# Editing an antibody against an acyl carrier protein

The target is the acyl carrier protein of *Marinoscillum* sp.: MITTAEIESLIKEMISKETGIRLTDMSSQSSFHQLGLDSVNSLFLLGDLEDALNLDIDPLSLYDNPTIESFSAYINDLQNARI

The starting antibody Fv, with each chain numbered sequentially: VH: QVQLVQSGAEVKKPGSSVKVSCKASGGSLERYIVGWVRQAPGQGLEWVGSVIPFLDVANYARKFQGRVTITADKSSNIAYMELTSLRFEDTAVYYCARNLVPIDGGVRRSLFGGMDVWGQGTTVTVSS VL: QSALTQPPSASGSPGQSVTISCTGTYNDGRRLRPVSWYQQHAGKVPKLMIFEDSKRPSGVPDRFSGSKSGNTASLTVSGLQAEDEADYYCSSLDSKLREWVFGGGTKLTVL

The two are predicted to dock like this:
Amino acid sequence: MITTAEIESLIKEMISKETGIRLTDMSSQSSFHQLGLDSVNSLFLLGDLEDALNLDIDPLSLYDNPTIESFSAYINDLQNARI
Amino acid sequence: QVQLVQSGAEVKKPGSSVKVSCKASGGSLERYIVGWVRQAPGQGLEWVGSVIPFLDVANYARKFQGRVTITADKSSNIAYMELTSLRFEDTAVYYCARNLVPIDGGVRRSLFGGMDVWGQGTTVTVSS
Amino acid sequence: QSALTQPPSASGSPGQSVTISCTGTYNDGRRLRPVSWYQQHAGKVPKLMIFEDSKRPSGVPDRFSGSKSGNTASLTVSGLQAEDEADYYCSSLDSKLREWVFGGGTKLTVL
């Protein structure tokens, strides 16, 4: 199980790889849309995140948790509920 | 059993458009990836694009970007593929297919998986 | 063309085993994602034989098996029968392009 901060770091690295945005230029408070991820890119990022965490993540949760920090907190809560 | 039934063969002129339908019966398309795959005469299989109806997300091969639109009507259980600015090389059989594993709590097995239910194919012939 | 390379043909005698390869030819560090295999008889629609590298859908006989090592996936048909004569395609997601890719196909002949 990884921390919310580690989840945020992982997501930022994935977005950086996809978009070319430097980690130092990326705010956790930005939405995935503001960072240039369309619905397709977000869905594939989600699939890769599921693989990295060995976790099933409802794609509709991106609507409720559209920022790096809110989504990372949601993922952390999801991990804790499985304990 | 789920079946996919496609609209009939079409003969089109270069520069025109075609819209192929794919109706599912015996099961829903809503939580599945519906893909479109074409096969030119004597050639192999080529992915055109896909749609995920309940997410309203479509993804297209870059070769077709700007010429293809793939949609789904969740209430009627029909998917559509429209291809515009038709060329002679677009002559092919166009298949719709539904992936094996639905999106049910997670996406990876659907996104990275295979298609098990195929329509009968729709022949589109582009000739002058 | 295709980023997935298959031999154009393969053959075997009834009762023998035949293996068809599918290699992802990448020089940018991409790795081969989970592979599906499709069988297509002449004039028919494709049929899914293997998904997730090695899993068989219900109704596919266990003489069809799949494996993957590194960037090469393999379909093995054991106990070869005349009805196995068909074209075989591998398929995988190209995660950089976010496109589904099919191999060029292998025509399997039963001698």
């Amino acid at each position: 199980m990884i921390t919310t901060a580690e989840i945020e770091s992982l997501i930022k690295e994935m977005i950086s790889k996809e978009t070319g945005i430097r980690l130092t230029d990326m705010s956790s408070q930005s939405s995935f849309h503001q960072l240039g991820l369309d619905s397709v890119n977000s869905l594939f990022l989600l699939g890769d995140l599921e693989d990295a965490l060995n976790l099933d993540i409802d794609p509709l949760s991106l609507y409720d948790n559209p920022t790096i920090e809110s989504f990372s907190a949601y993922i952390n809560d999801l991990q804790n509920a499985r304990i | 059993q789920v079946q996919l039934v496609q609209s009939g063969a079409e003969v089109k002129k270069p520069g025109s458009s075609v819209k192929v339908s794919c109706k599912a019966s015996g099961g829903s398309l809503e939580r599945y990836i519906v893909g479109w795959v074409r096969q030119a005469p004597g050639q192999g299989l080529e992915w055109v694009g896909s749609v995920i109806p309940f997410l309203d997300v479509a993804n297209y091969a870059r070769k077709f970007q700007g010429r293809v639109t793939i949609t789904a009507d969740k209430s009627s259980n029909i998917a559509y593929m429209e291809l515009t600015s038709l060329r002679f090389e677009d002559t092919a059989v166009y298949y719709c297919a539904r992936n094996l594993v639905p999106i049910d709590g997670g996406v990876r097995r659907s996104l990275f998986g295979g298609m098990d239910v195929w329509g009968q194919g729709t022949t589109v012939t582009v000739s002058s | 063309q295709s980023a997935l390379t298959q031999p154009p043909s393969a053959s075997g005698s009834p009762g023998q085993s035949v293996t068809i390869s599918c290699t992802g030819t990448y020089n940018d560090g991409r790795r081969l994602r989970p592979v599906s295999w499709y069988q297509q008889h002449a004039g028919k629609v494709p049929k899914l034989m293997i998904f997730e590298d090695s899993k068989r859908p219900s109704g596919v006989p266990d003489r069809f098996s799949g494996s993957k090592s590194g960037n090469t996936a393999s379909l093995t048909v054991s106990g070869l029968q005349a009805e196995d004569e068909a074209d075989y395609y591998c398929s995988s997601l190209d995660s950089k392009l976010r496109e589904w890719v099919f191999g060029g196909g292998t025509k399997l002949t039963v001698l």

Every structure and binding effect described here comes from prediction, and none from measurement.

## 1. Heavy R109I/light K96S

Would you call heavy R109I/light K96S a favourable change? No, it is predicted to be strongly unfavourable. Neither heavy R109 in CDR-H3 nor light K96 in CDR-L3 holds a steady contact, yet the variant cannot be placed reliably on the target. Losing two positive charges may matter against this acidic site, but the contacts offer no explanation. The starting antibody remains our working design.

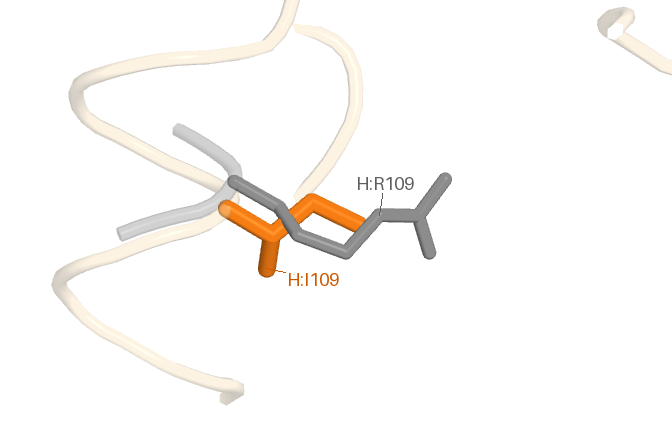
Heavy R109I, with the old side chain gray and the new one orange; target residues, blue in these close-ups, are too distant to appear here. Each close-up shows one of several predicted models, with close polar atoms joined by dashes; some don't hold up in repeat predictions, and the text doesn't count them.

## 2. Heavy V107I/L111P

Does the heavy V107I/L111P variant lose affinity? Yes, predicted affinity falls sharply. In CDR-H3, V107 rests against target L43, L46 and P59, and L111 against target L43 and F44. The variant has no dependable pose. Proline may distort the loop, though we cannot separate its effect from the isoleucine's.

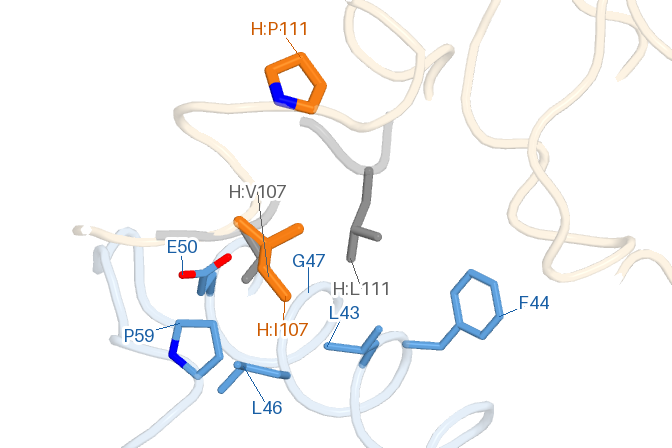
Heavy V107I/L111P, with target L43, F44, L46 and P59.

## 3. Heavy L55Y/V107D

Does heavy L55Y/V107D make the antibody less effective at binding? Yes, far less effective in the prediction. L55 in CDR-H2 touches target L43, P59 and L60, sharing a hydrophobic patch with heavy V107. No convincing complex forms after the edits. Burying an aspartate there, near target E50, is probably costly, and the tyrosine may contribute too.

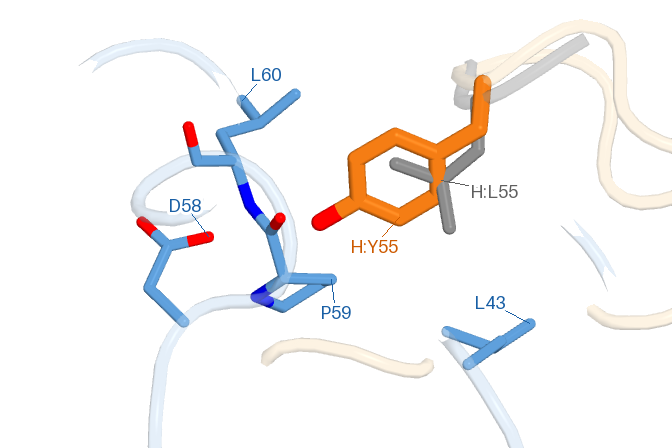
Heavy L55Y laid onto the working design's pose, with target L43, D58, P59 and L60.

## 4. Heavy R108G/L111Y

Is heavy R108G/L111Y a stronger binder than the working design? No, it is predicted to be much weaker. Heavy R108 forms salt bridges with target E50, D51 and D56, which glycine cannot supply. Tyrosine also adds bulk where heavy L111 meets target L43 and F44. The variant's placement is uncertain, so either edit could be responsible.

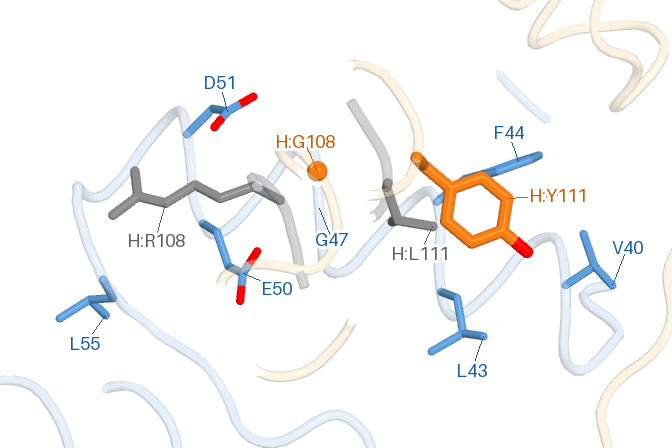
Heavy R108G/L111Y, with target L43, F44, E50 and D51.

## 5. Heavy L55W/G106R

Suppose a colleague says heavy L55W/G106R binds more poorly than the working design: do you agree? The prediction does, by a wide margin. Heavy G106 only grazes target E50, D56 and I57. Arginine might seem suited to those acids, but no reliable pose emerges. The loop may need glycine's flexibility, or tryptophan may be too large for heavy L55's hydrophobic spot.

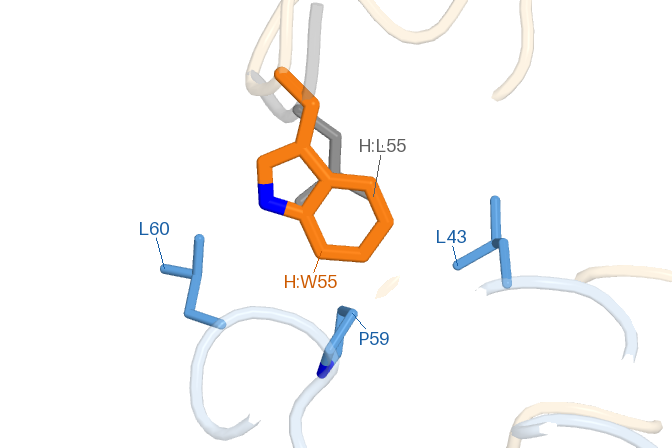
Heavy L55W laid onto the working design's pose, with target L43, P59 and L60.

## 6. Heavy G105N

Does heavy G105N improve binding, or is it a liability? It is a serious predicted liability. The glycine makes backbone hydrogen bonds with target I57 and D58, whereas asparagine merely brushes target D56. Heavy R108 also loses its salt bridges to target E50 and D56, although heavy R109 gains one to D56. The new side chain seems to disturb how the whole loop sits.

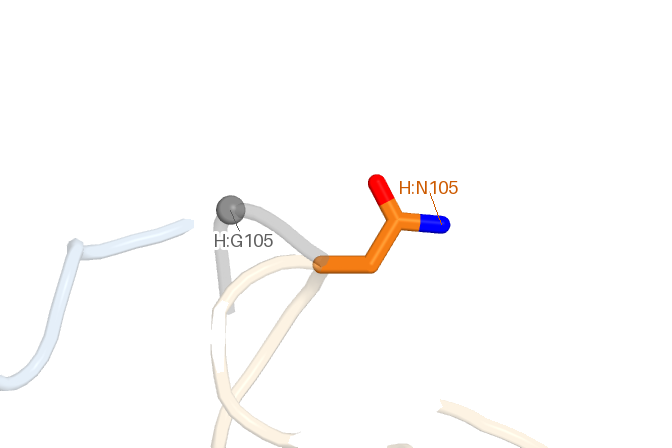
Heavy G105N, with no target residue near enough to be drawn.

## 7. Heavy V107F

Could you say whether heavy V107F is a favourable change? Yes, it is predicted to be favourable. Phenylalanine keeps valine's contacts with target L43 and P59 and its backbone hydrogen bond to E50, while trading target L46 for F44. Heavy L55 shifts from target P59 to Y63, heavy V57 gains target L43, and heavy R109 meets target D56.

The ring probably fills the hydrophobic patch well enough to outweigh the loss of both backbone bonds from heavy G105. We carry V107F into the working design.

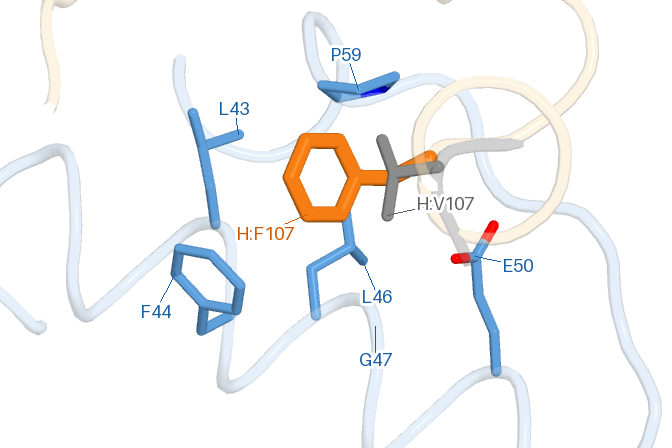
Heavy V107F, with target L43, F44, L46, E50 and P59.

## 8. Heavy G106K/R108Q

Does heavy G106K/R108Q cost us affinity? Yes, the predicted loss is large. Glutamine settles against target G47, giving up arginine's salt bridges to target D51 and D56, and light R33 loses its bridge to D51 as well. The lysine touches target D56 without forming a salt bridge. Net charge is unchanged, which suggests that the placement of the charge, or the shape of the loop, matters.

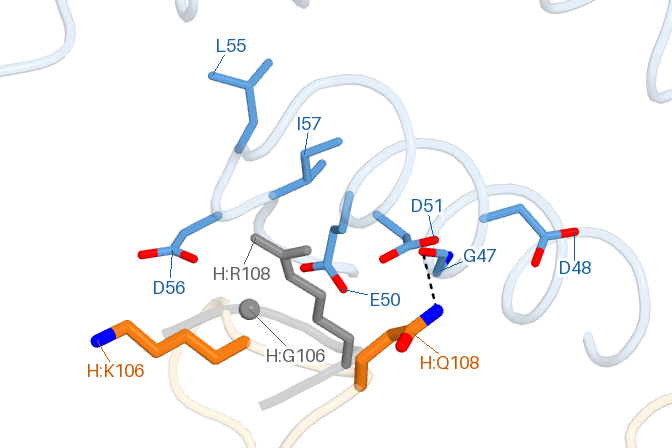
Heavy G106K/R108Q, with target G47, E50, D51 and D56.

## 9. Heavy D104S/G105S

Does heavy D104S/G105S leave the binder less effective? No, it is predicted to be more effective. Both before and after, these positions only skim target D58 and D56, respectively. The gain appears at heavy F107, whose backbone now hydrogen-bonds to that of target I57.

Removing an aspartate may ease repulsion from the acidic surface, and the serines may favour a better loop shape. We cannot credit either edit alone, and both join the working design.

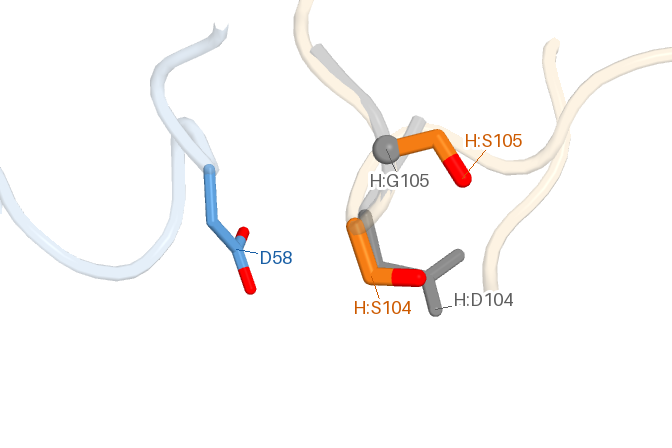
Heavy D104S/G105S, with target D58.

## 10. Heavy S104K/F107S

Does heavy S104K/F107S bind more strongly than the working design? No, its computed binding is far weaker. Serine cannot cover target L43, F44 and P59 as the ring does, and the variant finds no trustworthy pose. Lost hydrophobic packing is a likely cause, though the lysine near target D58 is not tested alone.

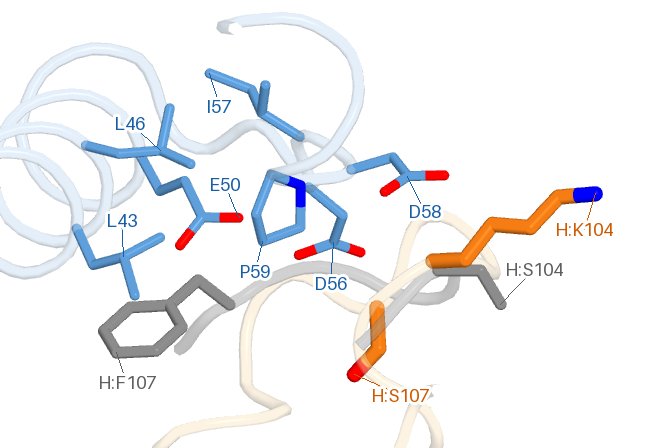
Heavy S104K/F107S laid onto the working design's pose, with target L43, L46, D58 and P59.

## 11. Heavy V57I/light R98Q

Your neighbour expects heavy V57I/light R98Q to bind more poorly: is that so? Yes, predicted binding is poorer. Isoleucine in CDR-H2 keeps valine's contacts with target S39, V40 and L43, although heavy L55 loses L43. In CDR-L3, glutamine still touches target F44 but lacks arginine's salt bridge to target E18 and hydrogen bond to N41. Either disturbance could account for the decline.

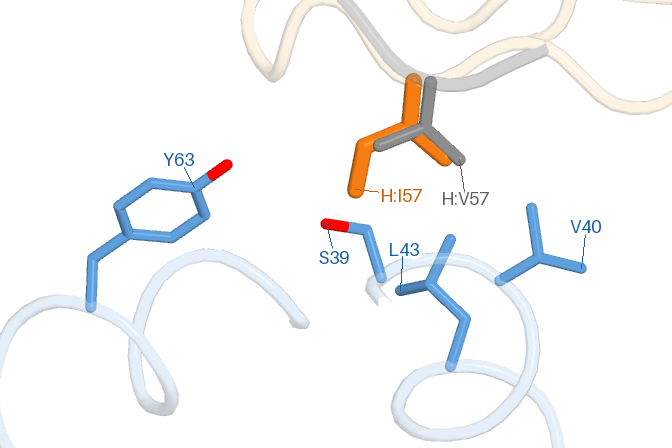
Heavy V57I, with target S39, V40, L43 and Y63.

## 12. Heavy G106L/light R98K

Is heavy G106L/light R98K an improvement or a liability? The model makes it a major liability. Lysine keeps the salt bridge to target E18 but loses the hydrogen bond to N41. Leucine leans on target D56, while heavy F107 loses target F44 and its backbone bond to I57. A side chain at heavy 106 may displace the loop, though the two edits are not separated.

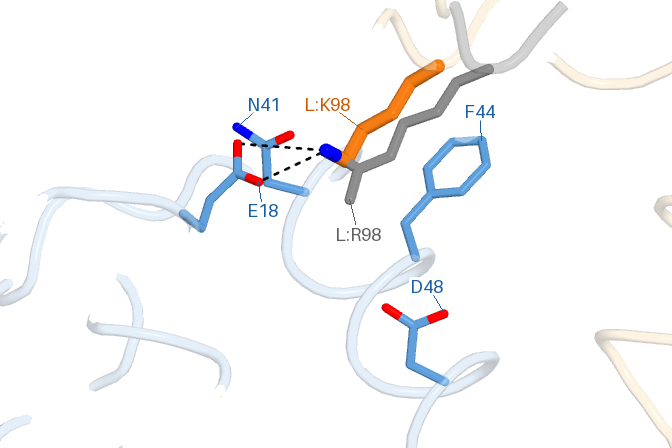
Light R98K, with target E18, N41, F44 and D48.

## 13. Heavy I103E

Would you judge heavy I103E favourable for binding? No, it is predicted to be highly unfavourable. This CDR-H3 isoleucine lies against target P59, and with glutamate the complex is no longer well defined. The edit probably both removes a hydrophobic contact and brings a repelling charge toward the target's acidic loop.

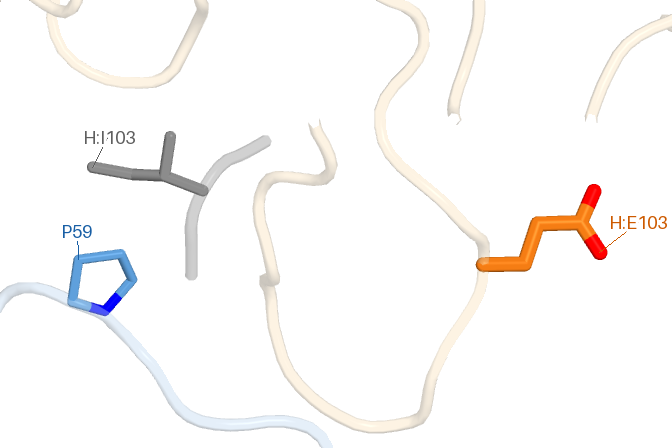
Heavy I103E laid onto the working design's pose, with target P59.

## 14. Light R98A

Does the light R98A variant lose affinity? Yes, modelled affinity drops. Alanine still touches target F44, but the salt bridge to target E18 and the hydrogen bond to N41 disappear. No other contacts change, so this single edit suggests that arginine's polar interactions count.

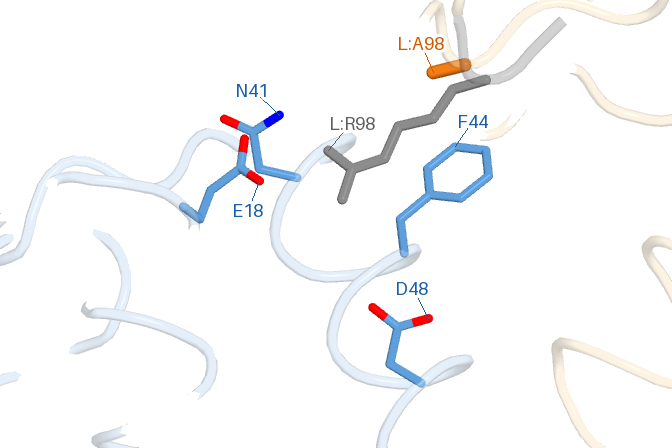
Light R98A, with target E18, N41, F44 and D48.

## 15. Heavy S104G

Does heavy S104G render the binder less effective? Yes, far less, according to the prediction. Serine hardly reaches target D58, and glycine has no lasting contact. Yet heavy F107 loses target F44 and its backbone bond to I57, picking up target L46 instead. Both serine and glycine are uncharged, so the likelier explanation is that serine helps hold the loop's shape.

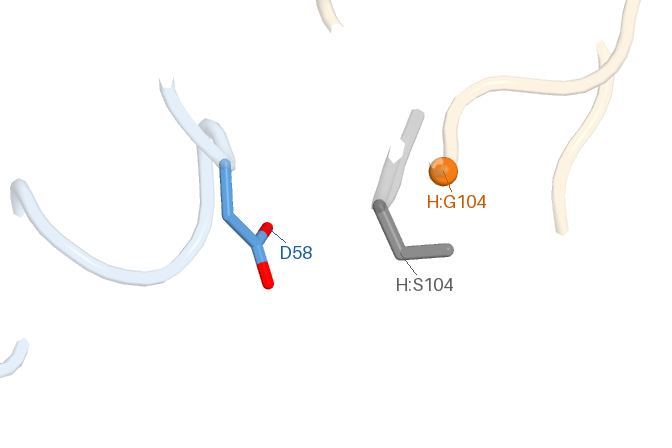
Heavy S104G, with target D58.

## 16. Light L93Y

Is light L93Y a stronger binder than the working design? No, it is expected to be weaker. Both side chains at this CDR-L3 position touch target F44. With tyrosine, however, heavy N59 moves from target V40 to F44, heavy L55 loses target L43, and heavy R108 loses its packing against target D51. The larger ring may nudge the interface out of position.

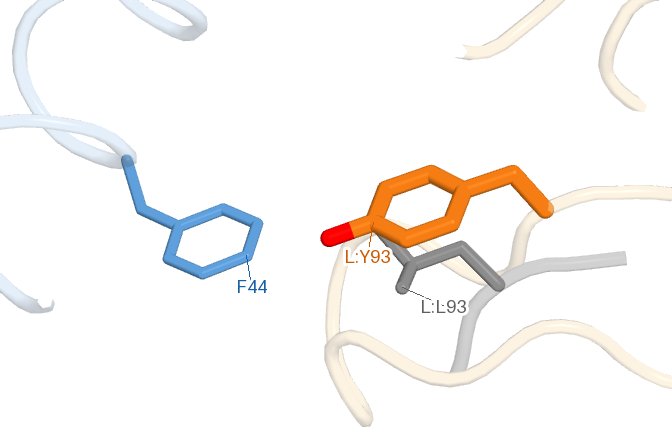
Light L93Y, with target F44.

## 17. Heavy F107V

A colleague thinks heavy F107V binds more poorly than the working design: what is your opinion? The prediction sides with the colleague. Valine touches target L43, L46, G47, E50 and P59, but loses F44 and the backbone bond to I57. Heavy L55 and V57 both lose target L43, and new contacts from heavy L55 and I103 apparently do not compensate. The ring is thus preferred with the two serines present as well, and we keep it.

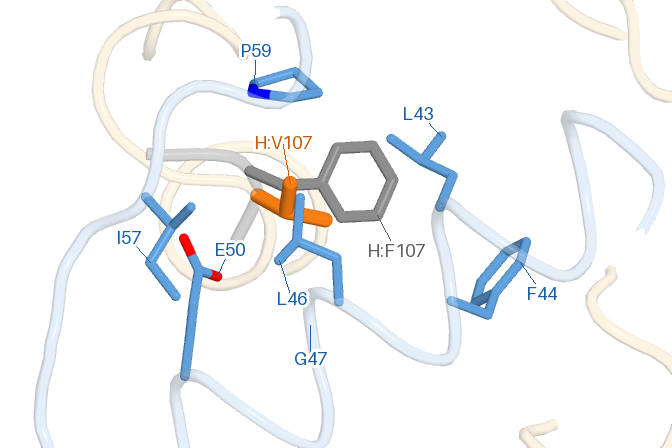
Heavy F107V, with target L43, F44, L46, I57 and P59.

## What does this target want from a binder?

The best design comes from step 9, carries heavy D104S/G105S/V107F, and is predicted to bind far better than the start, with a confidently modelled interface.

Its sequence is: VH: QVQLVQSGAEVKKPGSSVKVSCKASGGSLERYIVGWVRQAPGQGLEWVGSVIPFLDVANYARKFQGRVTITADKSSNIAYMELTSLRFEDTAVYYCARNLVPISSGFRRSLFGGMDVWGQGTTVTVSS VL: QSALTQPPSASGSPGQSVTISCTGTYNDGRRLRPVSWYQQHAGKVPKLMIFEDSKRPSGVPDRFSGSKSGNTASLTVSGLQAEDEADYYCSSLDSKLREWVFGGGTKLTVL

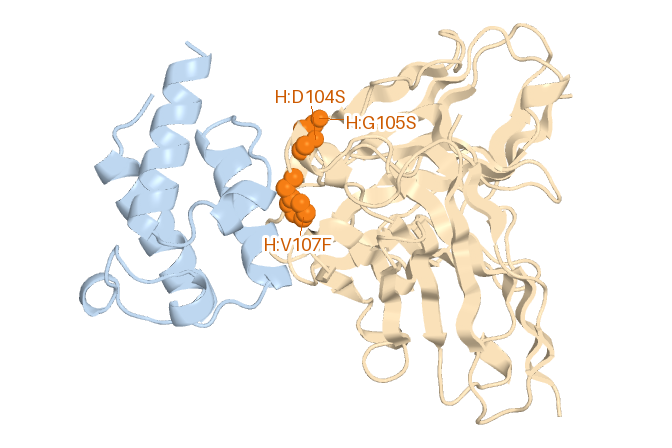
The whole final complex, with the target pale blue, the binder pale orange and the side chains of heavy D104S/G105S/V107F as orange spheres.

The predictions favour hydrophobic cover over the target's nonpolar patch. Heavy F107 spans target L43, F44 and P59, and outperforms valine in both backgrounds tested. Heavy I103 adds a nonpolar contact with target P59, while heavy F54, L55 and V57 together cover target V40, L43, L60 and Y63.

Around that patch, they favour well-placed arginines. Heavy R108 pairs with target D51 and D56, light R33 with target D51, and light R98 with target E18 and N41. They also favour small residues at heavy 104 to 106, in the order serine, serine, glycine. These make little contact themselves but appear to position heavy F107 for its backbone bond to target I57.

On the evidence of single edits, the predictions advise against glutamate at heavy 103, glycine at heavy 104, asparagine at heavy 105, tyrosine at light 93 and alanine at light 98. Paired edits give less certain warnings against large aromatics at heavy 55, long side chains at heavy 106, polar residues at heavy 107, proline or tyrosine at heavy 111, and giving up heavy R108.